Target, the bacterial ribosomal silencing factor RsfS: MEPTQKAIYAAQAASDGKAENVVVLDVDDISNVTHYYVIFTGLSTTHLRALAKQLEDKMREGGDKPTRIDGTHSANWVVYDYGSVVIHGMLEETRKHYDLERLWGDAPRVDWENIA

Starting antibody Fv: VH: QVQLQQSDAELVKPGASVKISCKASGYTFTNYLIHWVKQKPEQGLEWIGYISIQKGKAKYNEKFKGKATLTADKSSSTAYMQLNSLTSEDSAVYFCKMGNFGYWGQGTTLTVSS VL: DIVMTQSQKFMSTSLGNRVSVTCKASQNVKYFLAWFQQKPGQSPKTLIYSATSRDSGVPDRFTGSGSGTDFTLTINNVQSEDLAEYFCQQKNKVPRTFGGGTKLEIK

Folding the sequences together gives this model.
């Protein structure tokens, strides 16, 4: 799957699972690590687990497997590494504390909501 | 301590080009974007675009494509903005700024006299 | 382009008062809204990012609120050094766009 499509699929899966404040950041001009960040807020650790399954199913539907998934044990911050896309699922307090949007605030936002 | 030092004010004739410089110090130049912003006295602020120093790529507000060209020189830690085919509408103060942080250059006043 | 409207171009107040500067987006910008202060003869300075978060060194009498399309910068206990122009900027979509500014005068 192309990097942009991966990012959009991940955002759509998170939104379909009722994640809050889903954003896609194009970090290609800023990062040497990845092309896109997808960031979303889960309502509880159980919700983050459910989103993790939905996200993996959606990405597999597109033909992709994660290189790595971190944080599943703590469940307040989960990182999904798909190479060209890195996905951050967090509880609201964790998201505010680490403030990834400030660090990557220069990145253009990708419109993921109305893509067919 | 982060500092962005811009080149001096310019007075130019219509149709000419100008190149405004922005010299960075106090941080790793390649780690952050440099944004450029236009300010006219009566019309406020307009975002021109940014340059990724690390990647050597620029992104532009569509309104400024063809008008502005953003470049950088890593060896001198200096970003540049060239403005082409100048008209009186280009008379403004131009700022560079470091990424999403609150560090701005002092501004460069451009006057295009008829 | 997303149009950012600051309907109040000028505001006048007295020391110690509370003032609110408003900013309205033509489209939903979620929380990707910043506020800037520009004192006469100076470069702009970031006050608020992500709609409500104060930048480093900004006094807590500056408060950002709102989300989506309606945003407010509130200045409590106005001080003489608050004489400035205040701009909002959305960072949700390219091109990033600024409001027209609100000049705060202090009597």
């Amino acid at each position: 799957m192309e990097p942009t499509q991966k990012a959009i699929y991940a955002a759509q899966a998170a939104s379909d699972g009722k994640a809050e404040n889903v954003v896609v950041l194009d970090v290609d001009d800023i990062s040497n690590v990845t092309h896109y960040y997808v960031i979303f807020t889960g309502l509880s650790t159980t919700h983050l687990r459910a989103l993790a399954k939905q996200l993996e199913d959606k990405m597999r539907e597109g033909g992709d497997k994660p290189t790595r998934i971190d944080g599943t044990h703590s469940a307040n911050w989960v990182v999904y590494d798909y190479g060209s896309v890195v996905i951050h699922g967090m509880l609201e307090e964790t998201r505010k504390h680490y403030d990834l949007e400030r660090l990557w605030g220069d990145a253009p936002r990708v419109d993921w909501e109305n893509i067919a | 301590q982060v500092q962005l030092q811009q080149s001096d004010a310019e007075l130019v004739k219509p149709g000419a080009s100008v190149k405004i410089s922005c010299k960075a110090s106090g941080y790793t130049f390649t780690n952050y974007l440099i944004h450029w912003v236009k300010q006219k006295p009566e019309q406020g602020l307009e975002w021109i675009g940014y340059i990724s120093i690390q990647k050597g790529k620029a992104k532009y507000n569509e309104k400024f494509k063809g008008k502005a060209t953003l470049t950088a020189d890593k060896s001198s830690s200096t970003a540049y903005m060239q403005l082409n085919s100048l008209t009186s509408e280009d008379s403004a103060v131009y700022f560079c700024k470091m990424g999403n942080f609150g560090y701005w250059g002092q501004g460069t006043t451009l006057t295009v006299s008829s | 382009d997303i149009v950012m409207t600051q309907s109040q171009k000028f505001m006048s107040t007295s020391l110690g008062n509370r003032v609110s500067v408003t900013c309205k987006a033509s489209q939903n910008v979620k929380y990707f809204l910043a506020w800037f202060q520009q004192k006469p003869g100076q470069s702009p300075k970031t006050l608020i990012y992500s709609a409500t978060s104060r930048d480093s060194g900004v006094p807590d009498r500056f408060t950002g609120s709102g989300s989506g399309t309606d945003f407010t910068l509130t200045i409590n206990n106005v001080q003489s050094e608050d004489l400035a122009e205040y701009f909002c900027q959305q960072k949700n979509k390219v091109p990033r766009t600024f409001g027209g500014g609100t000049k705060l005068e202090i009597k």

Binder residues are marked VH or VL and numbered sequentially along each chain; unmarked residues belong to RsfS. In the starting model, VH CDR-H2 faced an acidic target loop containing Asp28 and Asp29, both chains met Asp106 in another loop, and VL reached Asp99 and the helical residues Glu101 and Arg102. All structures were predicted, and every binding outcome was calculated from them rather than measured.

## Candidate 1

VH S52L, VH N100D and VL Y31F were applied to the starting Fv, the initial working design. The serine had hydrogen-bonded to the Asp29 backbone, the asparagine to Asp106 and the Arg102 backbone, and the tyrosine to Arg95 and Glu101.

The calculation strongly disfavored this candidate. No reliable pose emerged, perhaps because polar contacts were removed while a carboxylate was placed beside Asp106.

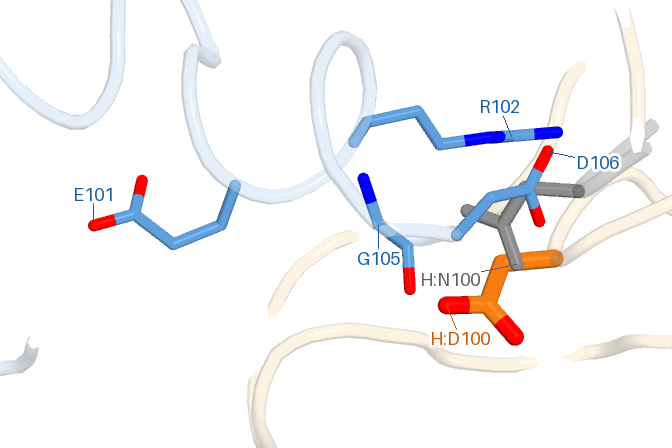
VH N100D with Glu101, Arg102, Gly105 and Asp106, showing the old side chain in gray, the new in orange and target residues in blue. Dashes in these pictures mark polar contacts in a single prediction; only those that persist from model to model count as bonds in the text.

## Candidate 2

VH L33Y replaced a leucine lying against Ile30 and Asp106, VH Y50F a tyrosine that hydrogen-bonded to Asp29 and contacted Pro108, and VH G99A a glycine grazing Asp106.

The predicted effect was strongly negative, and the Fv could not be placed with confidence. Added bulk near Asp106 may have crowded the interface.

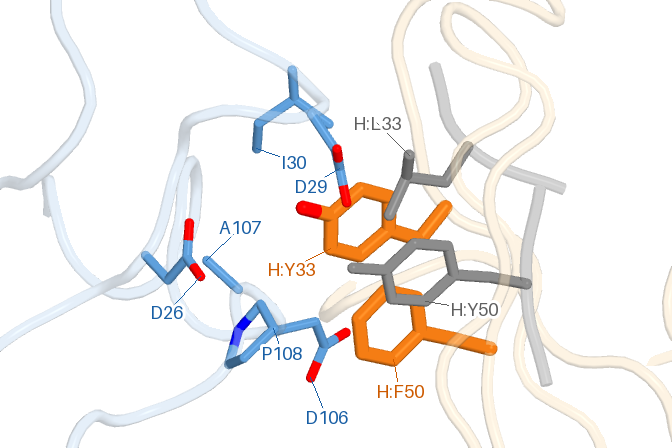
VH L33Y and VH Y50F with target Asp29, Ile30, Asp106 and Pro108.

## Candidate 3

VH Y50K removed the ring contacting Asp29 and Pro108, while VH Q54Y replaced a glutamine that lightly touched Ile30, Ser31 and Asn32.

This pair was predicted to bind far more weakly, with no dependable pose. Lysine complements aspartate in charge but may be a poor substitute for a ring against proline.

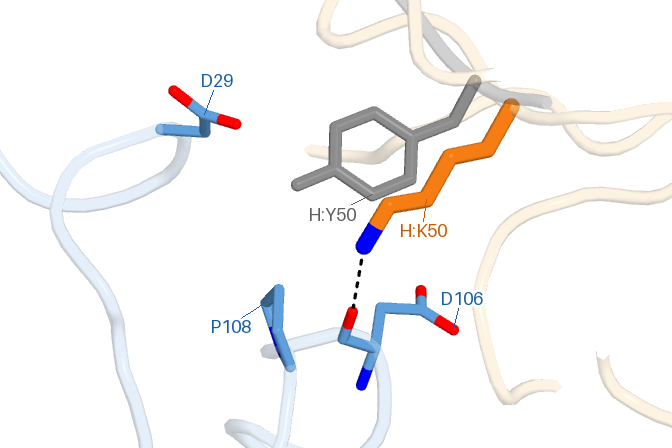
VH Y50K with target Asp29, Asp106 and Pro108.

## Candidate 4

VH Y50F deleted the hydroxyl bonded to Asp29, and VL D55R replaced an aspartate salt-bridged to Arg102.

The combination was heavily disfavored by the calculation, and its pose was uncertain. Repulsion between the new arginine and Arg102 was plausible, although the two changes were not separated.

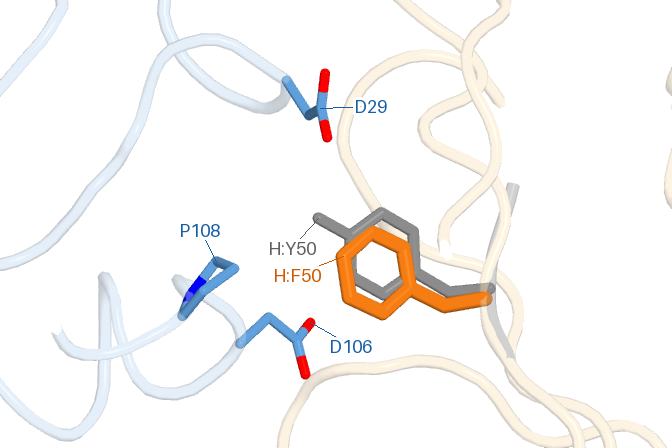
VH Y50F laid onto the earlier design's pose, with target Asp29, Asp106 and Pro108.

## Candidate 5

VH K57R exchanged a lysine salt-bridged to Asp28 and Asp29, and VL F32A removed a ring resting on Val23.

The candidate was predicted to bind more tightly and became the working design. VH Arg57 kept both salt bridges, and VL Ala32 lightly touched Arg109. The broad guanidinium group may suit adjacent carboxylates, but the contacts did not explain the gain: VL Tyr31 lost its hydrogen bonds, and VH Asn100 its backbone bond to Asp106.

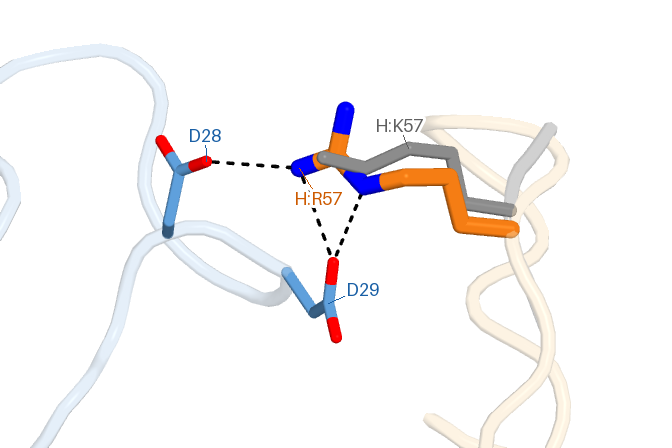
VH K57R with target Asp28 and Asp29.

## Candidate 6

VH Y50S shortened the side chain contacting Asp29 and Pro108, and VH G99R replaced the CDR-H3 glycine bordering Asp106.

A large negative effect was predicted. With no credible complex to inspect, lost ring packing and crowding at Asp106 both remained possible causes.

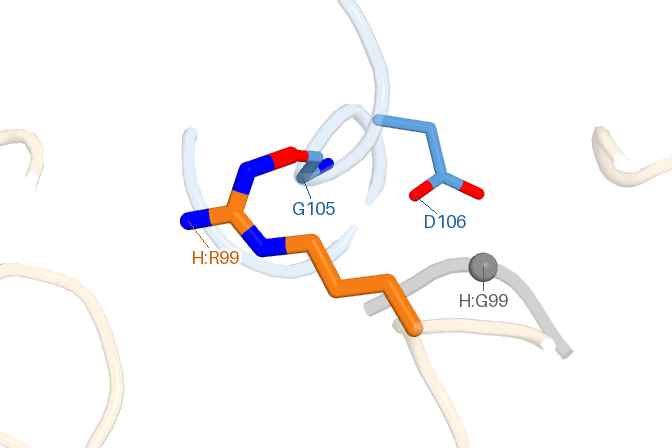
VH G99R with target Gly105 and Asp106.

## Candidate 7

VH H35Y, VH Q54N and VL Y49M altered residues that hydrogen-bonded to Asp106, Asn32 and Asp99, respectively. VL Tyr49, a framework residue, also lay against Arg102.

Much weaker binding was predicted, without a settled pose. Hydrogen bonds depend on reach and direction, which these replacements probably failed to reproduce.

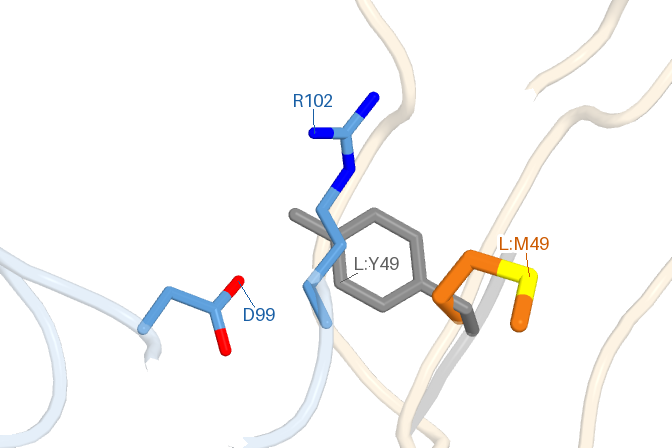
VL Y49M with target Asp99 and Arg102.

## Candidate 8

VH Y50K, VH Q54I and VH G99H replaced the tyrosine against Asp29 and Pro108, the glutamine bonded to Asn32 and the glycine beside Asp106.

The calculation disfavored the set by a wide margin and gave no trustworthy pose. As in candidate 6, losing the ring while adding bulk near Asp106 may have been responsible.

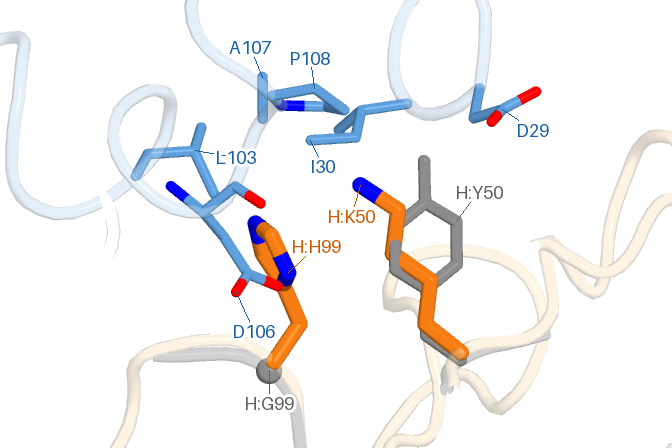
VH Y50K and VH G99H laid onto the earlier design's pose, with target Asp29, Leu103, Asp106 and Pro108.

## Candidate 9

VL S50N and VL S53M both lay in CDR-L2. The first serine had only brushed Glu101, and the second had no persistent target contact.

The predicted effect was positive, and both changes were carried forward. VL Asn50 hydrogen-bonded to Glu101, and VL Met53 rested against Lys96. The longer side chains apparently reached helical residues that the serines could not engage.

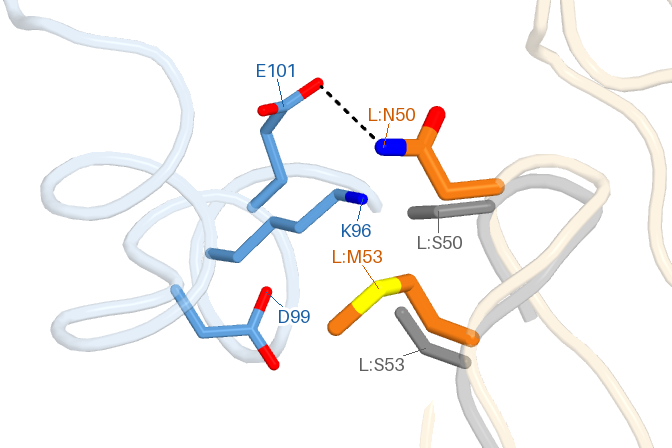
VL S50N and VL S53M with target Lys96, Asp99 and Glu101.

## Candidate 10

VH Q54L was tested alone. In the working design, this CDR-H2 glutamine made only glancing contact with Ile30, Ser31 and Asn32.

The calculation favored the change, which was retained. Leucine packed against the same residues, suggesting that its nonpolar shape fitted this loop. Earlier replacements here, including the similar isoleucine, had accompanied other changes and could not be judged individually.

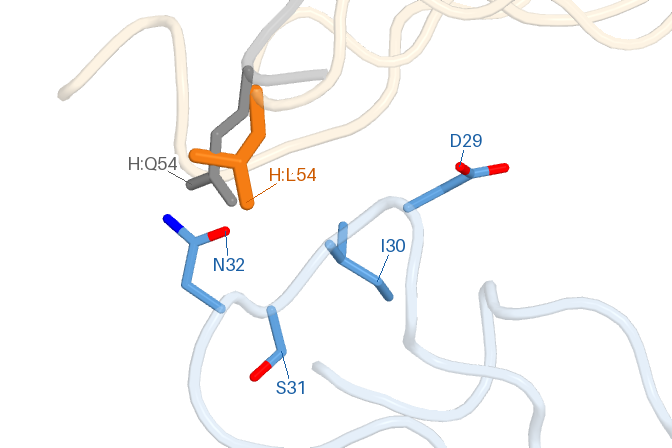
VH Q54L with target Asp29, Ile30, Ser31 and Asn32.

## Candidate 11

VH I34M altered a CDR-H1 residue with no lasting target contact, and VL D55N neutralized an aspartate that by now only skimmed Arg102.

Predicted binding was essentially unchanged, and neither change was kept. Neither new residue held a target contact, although neighboring VH Leu33 gained packing against Asp106.

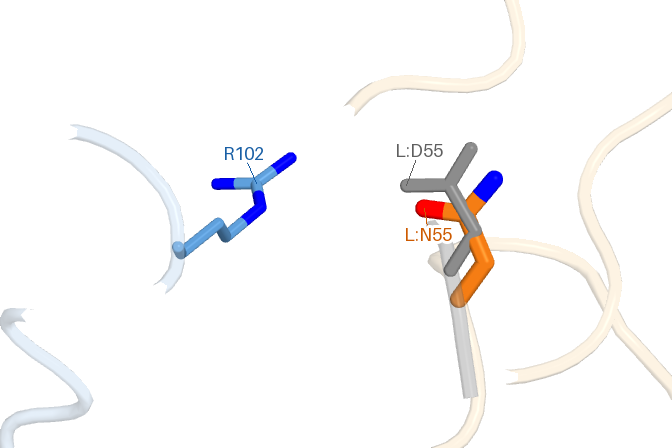
VL D55N with target Arg102.

## Candidate 12

VL D55N was next made alone, removing the charge at the margin of Arg102.

The predicted effect was neutral, leaving the working design in place. The asparagine made no stable contact, suggesting that a negative charge here contributed little in this background.

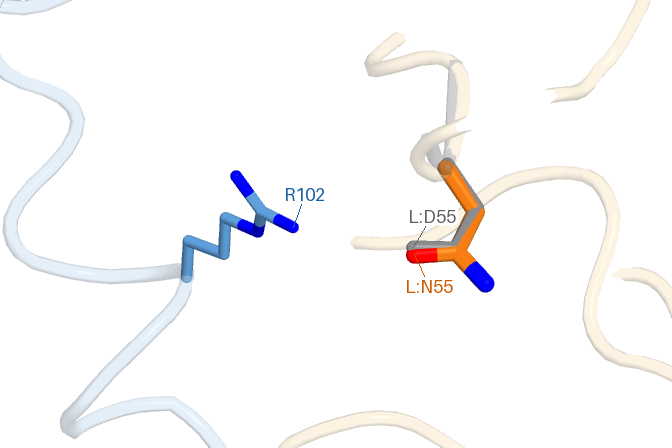
The VL D55N change, drawn with target Arg102.

## Candidate 13

VH G99R replaced the glycine next to Asp106, and VL M53N a methionine then in light contact with Lys96 and Asp99.

The pair was predicted to bind much more weakly. VH Arg99 formed a salt bridge with Asp106, while VL Asn53 only grazed Asp99. However, VH Asn100 lost its Asp106 packing and its bond to the Glu101 backbone, and VH Tyr32 lost packing against Leu103. The arginine may have displaced its neighbors at a cost greater than the new bridge repaid.

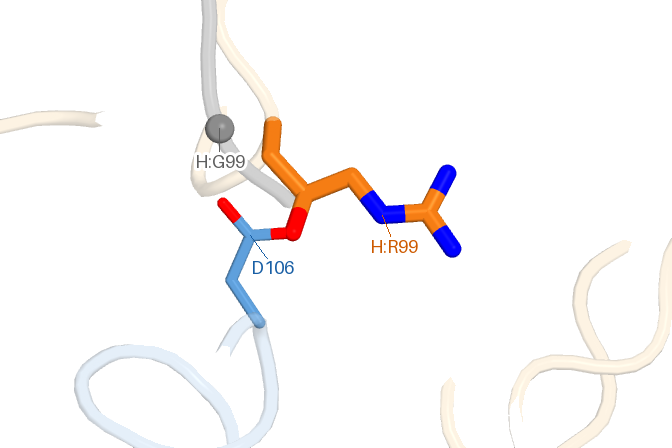
VH G99R with target Asp106.

## Candidate 14

VH K55Y removed a lysine salt-bridged to Asp28. VH N100D altered the asparagine that contacted Asp106 and the Glu101 and Arg102 backbones, and VH F101Y added a hydroxyl to the ring against Arg102.

The predicted effect was large and negative, with no well-defined pose. Removing a positive charge and adding a negative one probably suited this acidic surface poorly.

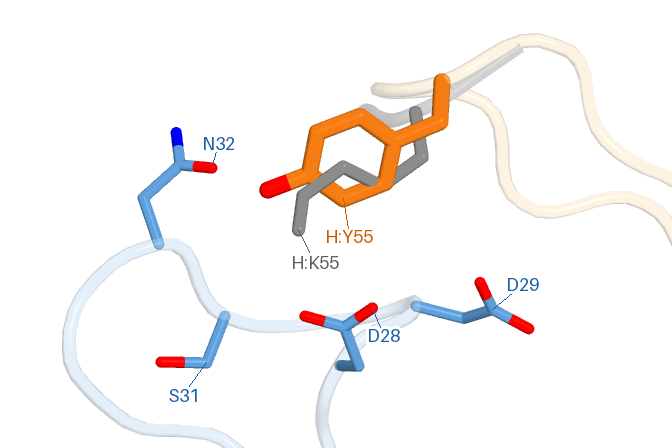
VH K55Y laid onto the earlier design's pose, with target Asp28, Asp29, Ser31 and Asn32.

## Candidate 15

VH F29N and VH I34M changed residues without steady target contacts. VL R96Y replaced a CDR-L3 arginine that held Asp106 through a salt bridge and a bond to its backbone.

Favored by the calculation, all three changes entered the working design. VL Tyr96 merely brushed Pro108, and the new VH residues stayed out of contact. Elsewhere, VL Lys91 gained a salt bridge to Asp106, VH Leu33 shifted its packing from Asp29 to Asp106, and VH Arg57 settled against Asp29. VH Tyr50 lost its Asp29 hydrogen bond, and VH Tyr32 its Leu103 packing. The benefit may therefore have come from rearranged neighbors, with no single change identifiable as its source.

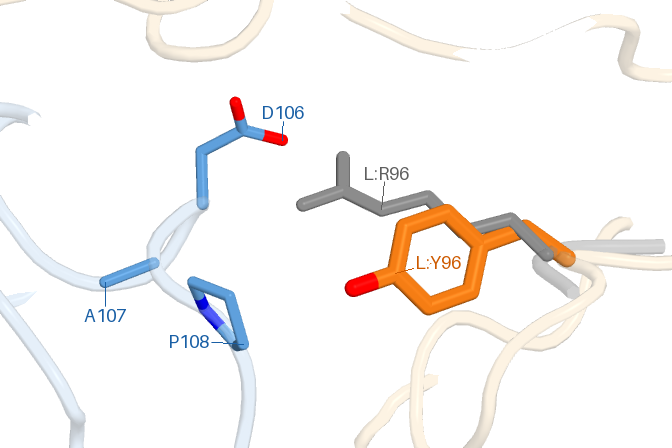
VL R96Y with target Asp106, Ala107 and Pro108.

## Candidate 16

VL N50S, VL M53N and VL K91D replaced the residues that hydrogen-bonded to Glu101, lay against Lys96 and salt-bridged Asp106, respectively.

The candidate was predicted to bind more weakly. VL Ser50 made only marginal contacts, VL Asn53 hydrogen-bonded to Lys96, and VL Asp91 paired with Arg109, while VH Leu54 lost its Asn32 packing. The new polar contacts apparently did not compensate for those surrendered at Glu101 and Asp106.

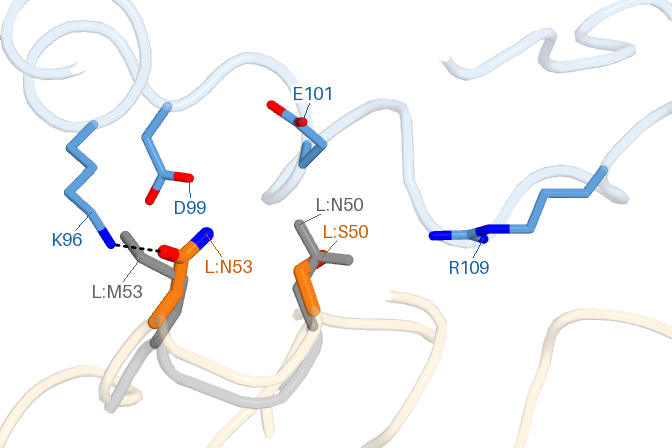
VL M53N and VL N50S with target Lys96, Asp99, Glu101 and Arg109.

## Candidate 17

VH S52L replaced the serine bonded to the Asp29 backbone, VH F101E the ring against Arg102 and Leu103, and VL N50W the asparagine bonded to Glu101.

The calculation strongly disfavored these changes and left the pose unresolved. Bulky groups at compact polar sites, or a charge beside Leu103, could each have disrupted the fit.

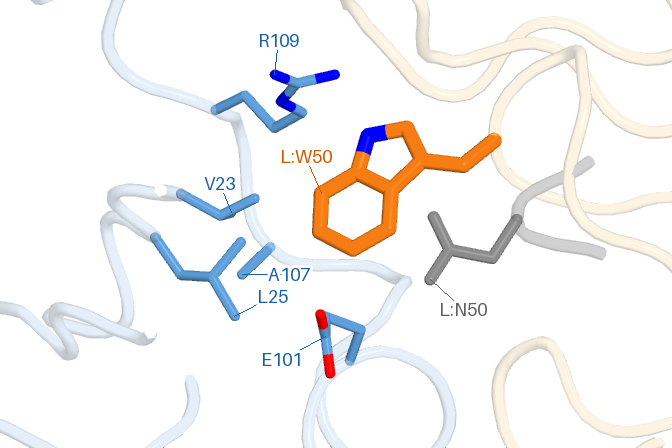
VL N50W with target Val23, Leu25, Glu101, Ala107 and Arg109.

## Candidate 18

VL S56R and VL N92K added positive charges at positions that lightly touched Arg102 and Arg109, respectively.

No appreciable difference was predicted, and the changes were not adopted. VL Arg56 packed against Arg102, where like-charge repulsion may have offset the contact. VL Lys92 still only grazed Arg109, and new hydrogen bonds to Arg109 from VL Asn50 and the VL Lys91 backbone brought no net gain.

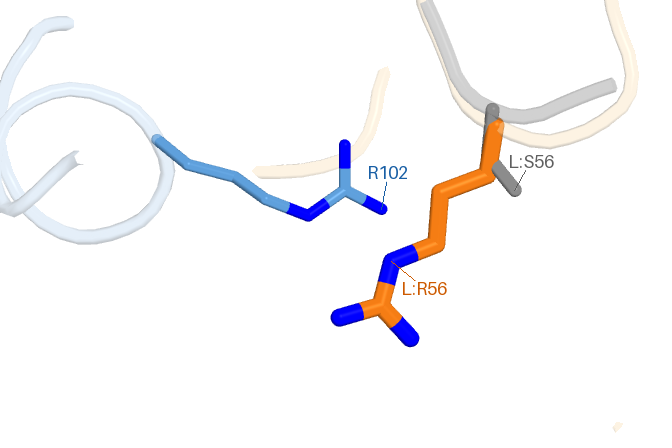
VL S56R with target Arg102.

## Final design

Candidate 15 was the best overall and was predicted to bind far more tightly than the starting Fv. It carried F29N, I34M, Q54L and K57R in VH, and F32A, S50N, S53M and R96Y in VL.

Final sequences: VH: QVQLQQSDAELVKPGASVKISCKASGYTNTNYLMHWVKQKPEQGLEWIGYISILKGRAKYNEKFKGKATLTADKSSSTAYMQLNSLTSEDSAVYFCKMGNFGYWGQGTTLTVSS VL: DIVMTQSQKFMSTSLGNRVSVTCKASQNVKYALAWFQQKPGQSPKTLIYNATMRDSGVPDRFTGSGSGTDFTLTINNVQSEDLAEYFCQQKNKVPYTFGGGTKLEIK

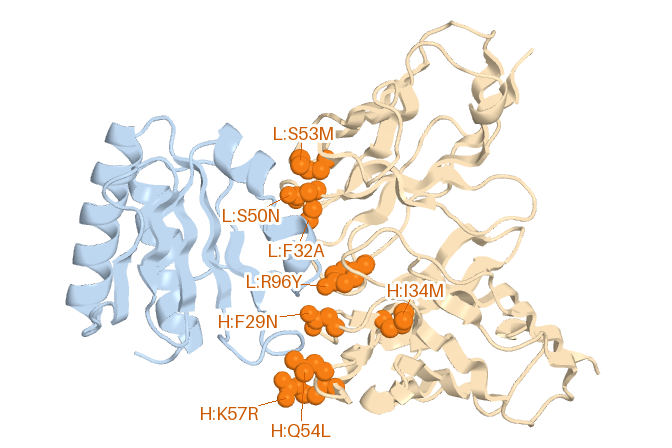
The whole final complex, with RsfS in pale blue, the Fv in pale orange and side chains that differ from the start as orange spheres.

## What the predictions favored

At the target loop from Asp28 to Asn32, the predictions favored positive side chains at VH 55 and VH 57, a small hydrogen-bonding residue at VH 52, and leucine at VH 54, the only gain traced to a single change. Asp106 was held by a hydrogen bond from VH His35, a salt bridge from VL Lys91 and packing from VH Leu33 and VH Asn100, with the VH Tyr50 ring on nearby Pro108. From Lys96 to Leu103, the favored design used aromatic rings at VH 101 and VL 49, a hydrogen-bonding amide at VL 50 and a flexible nonpolar side chain at VL 53.

The predictions argued against acidic residues at VH 100 or VL 91, anything larger than glycine at VH 99, bulk at VH 52 and replacement of VH Tyr50. These cautions came from combined changes and remained inferences for any one position. Overall, charge complementarity appeared useful only where it preserved the surrounding fit.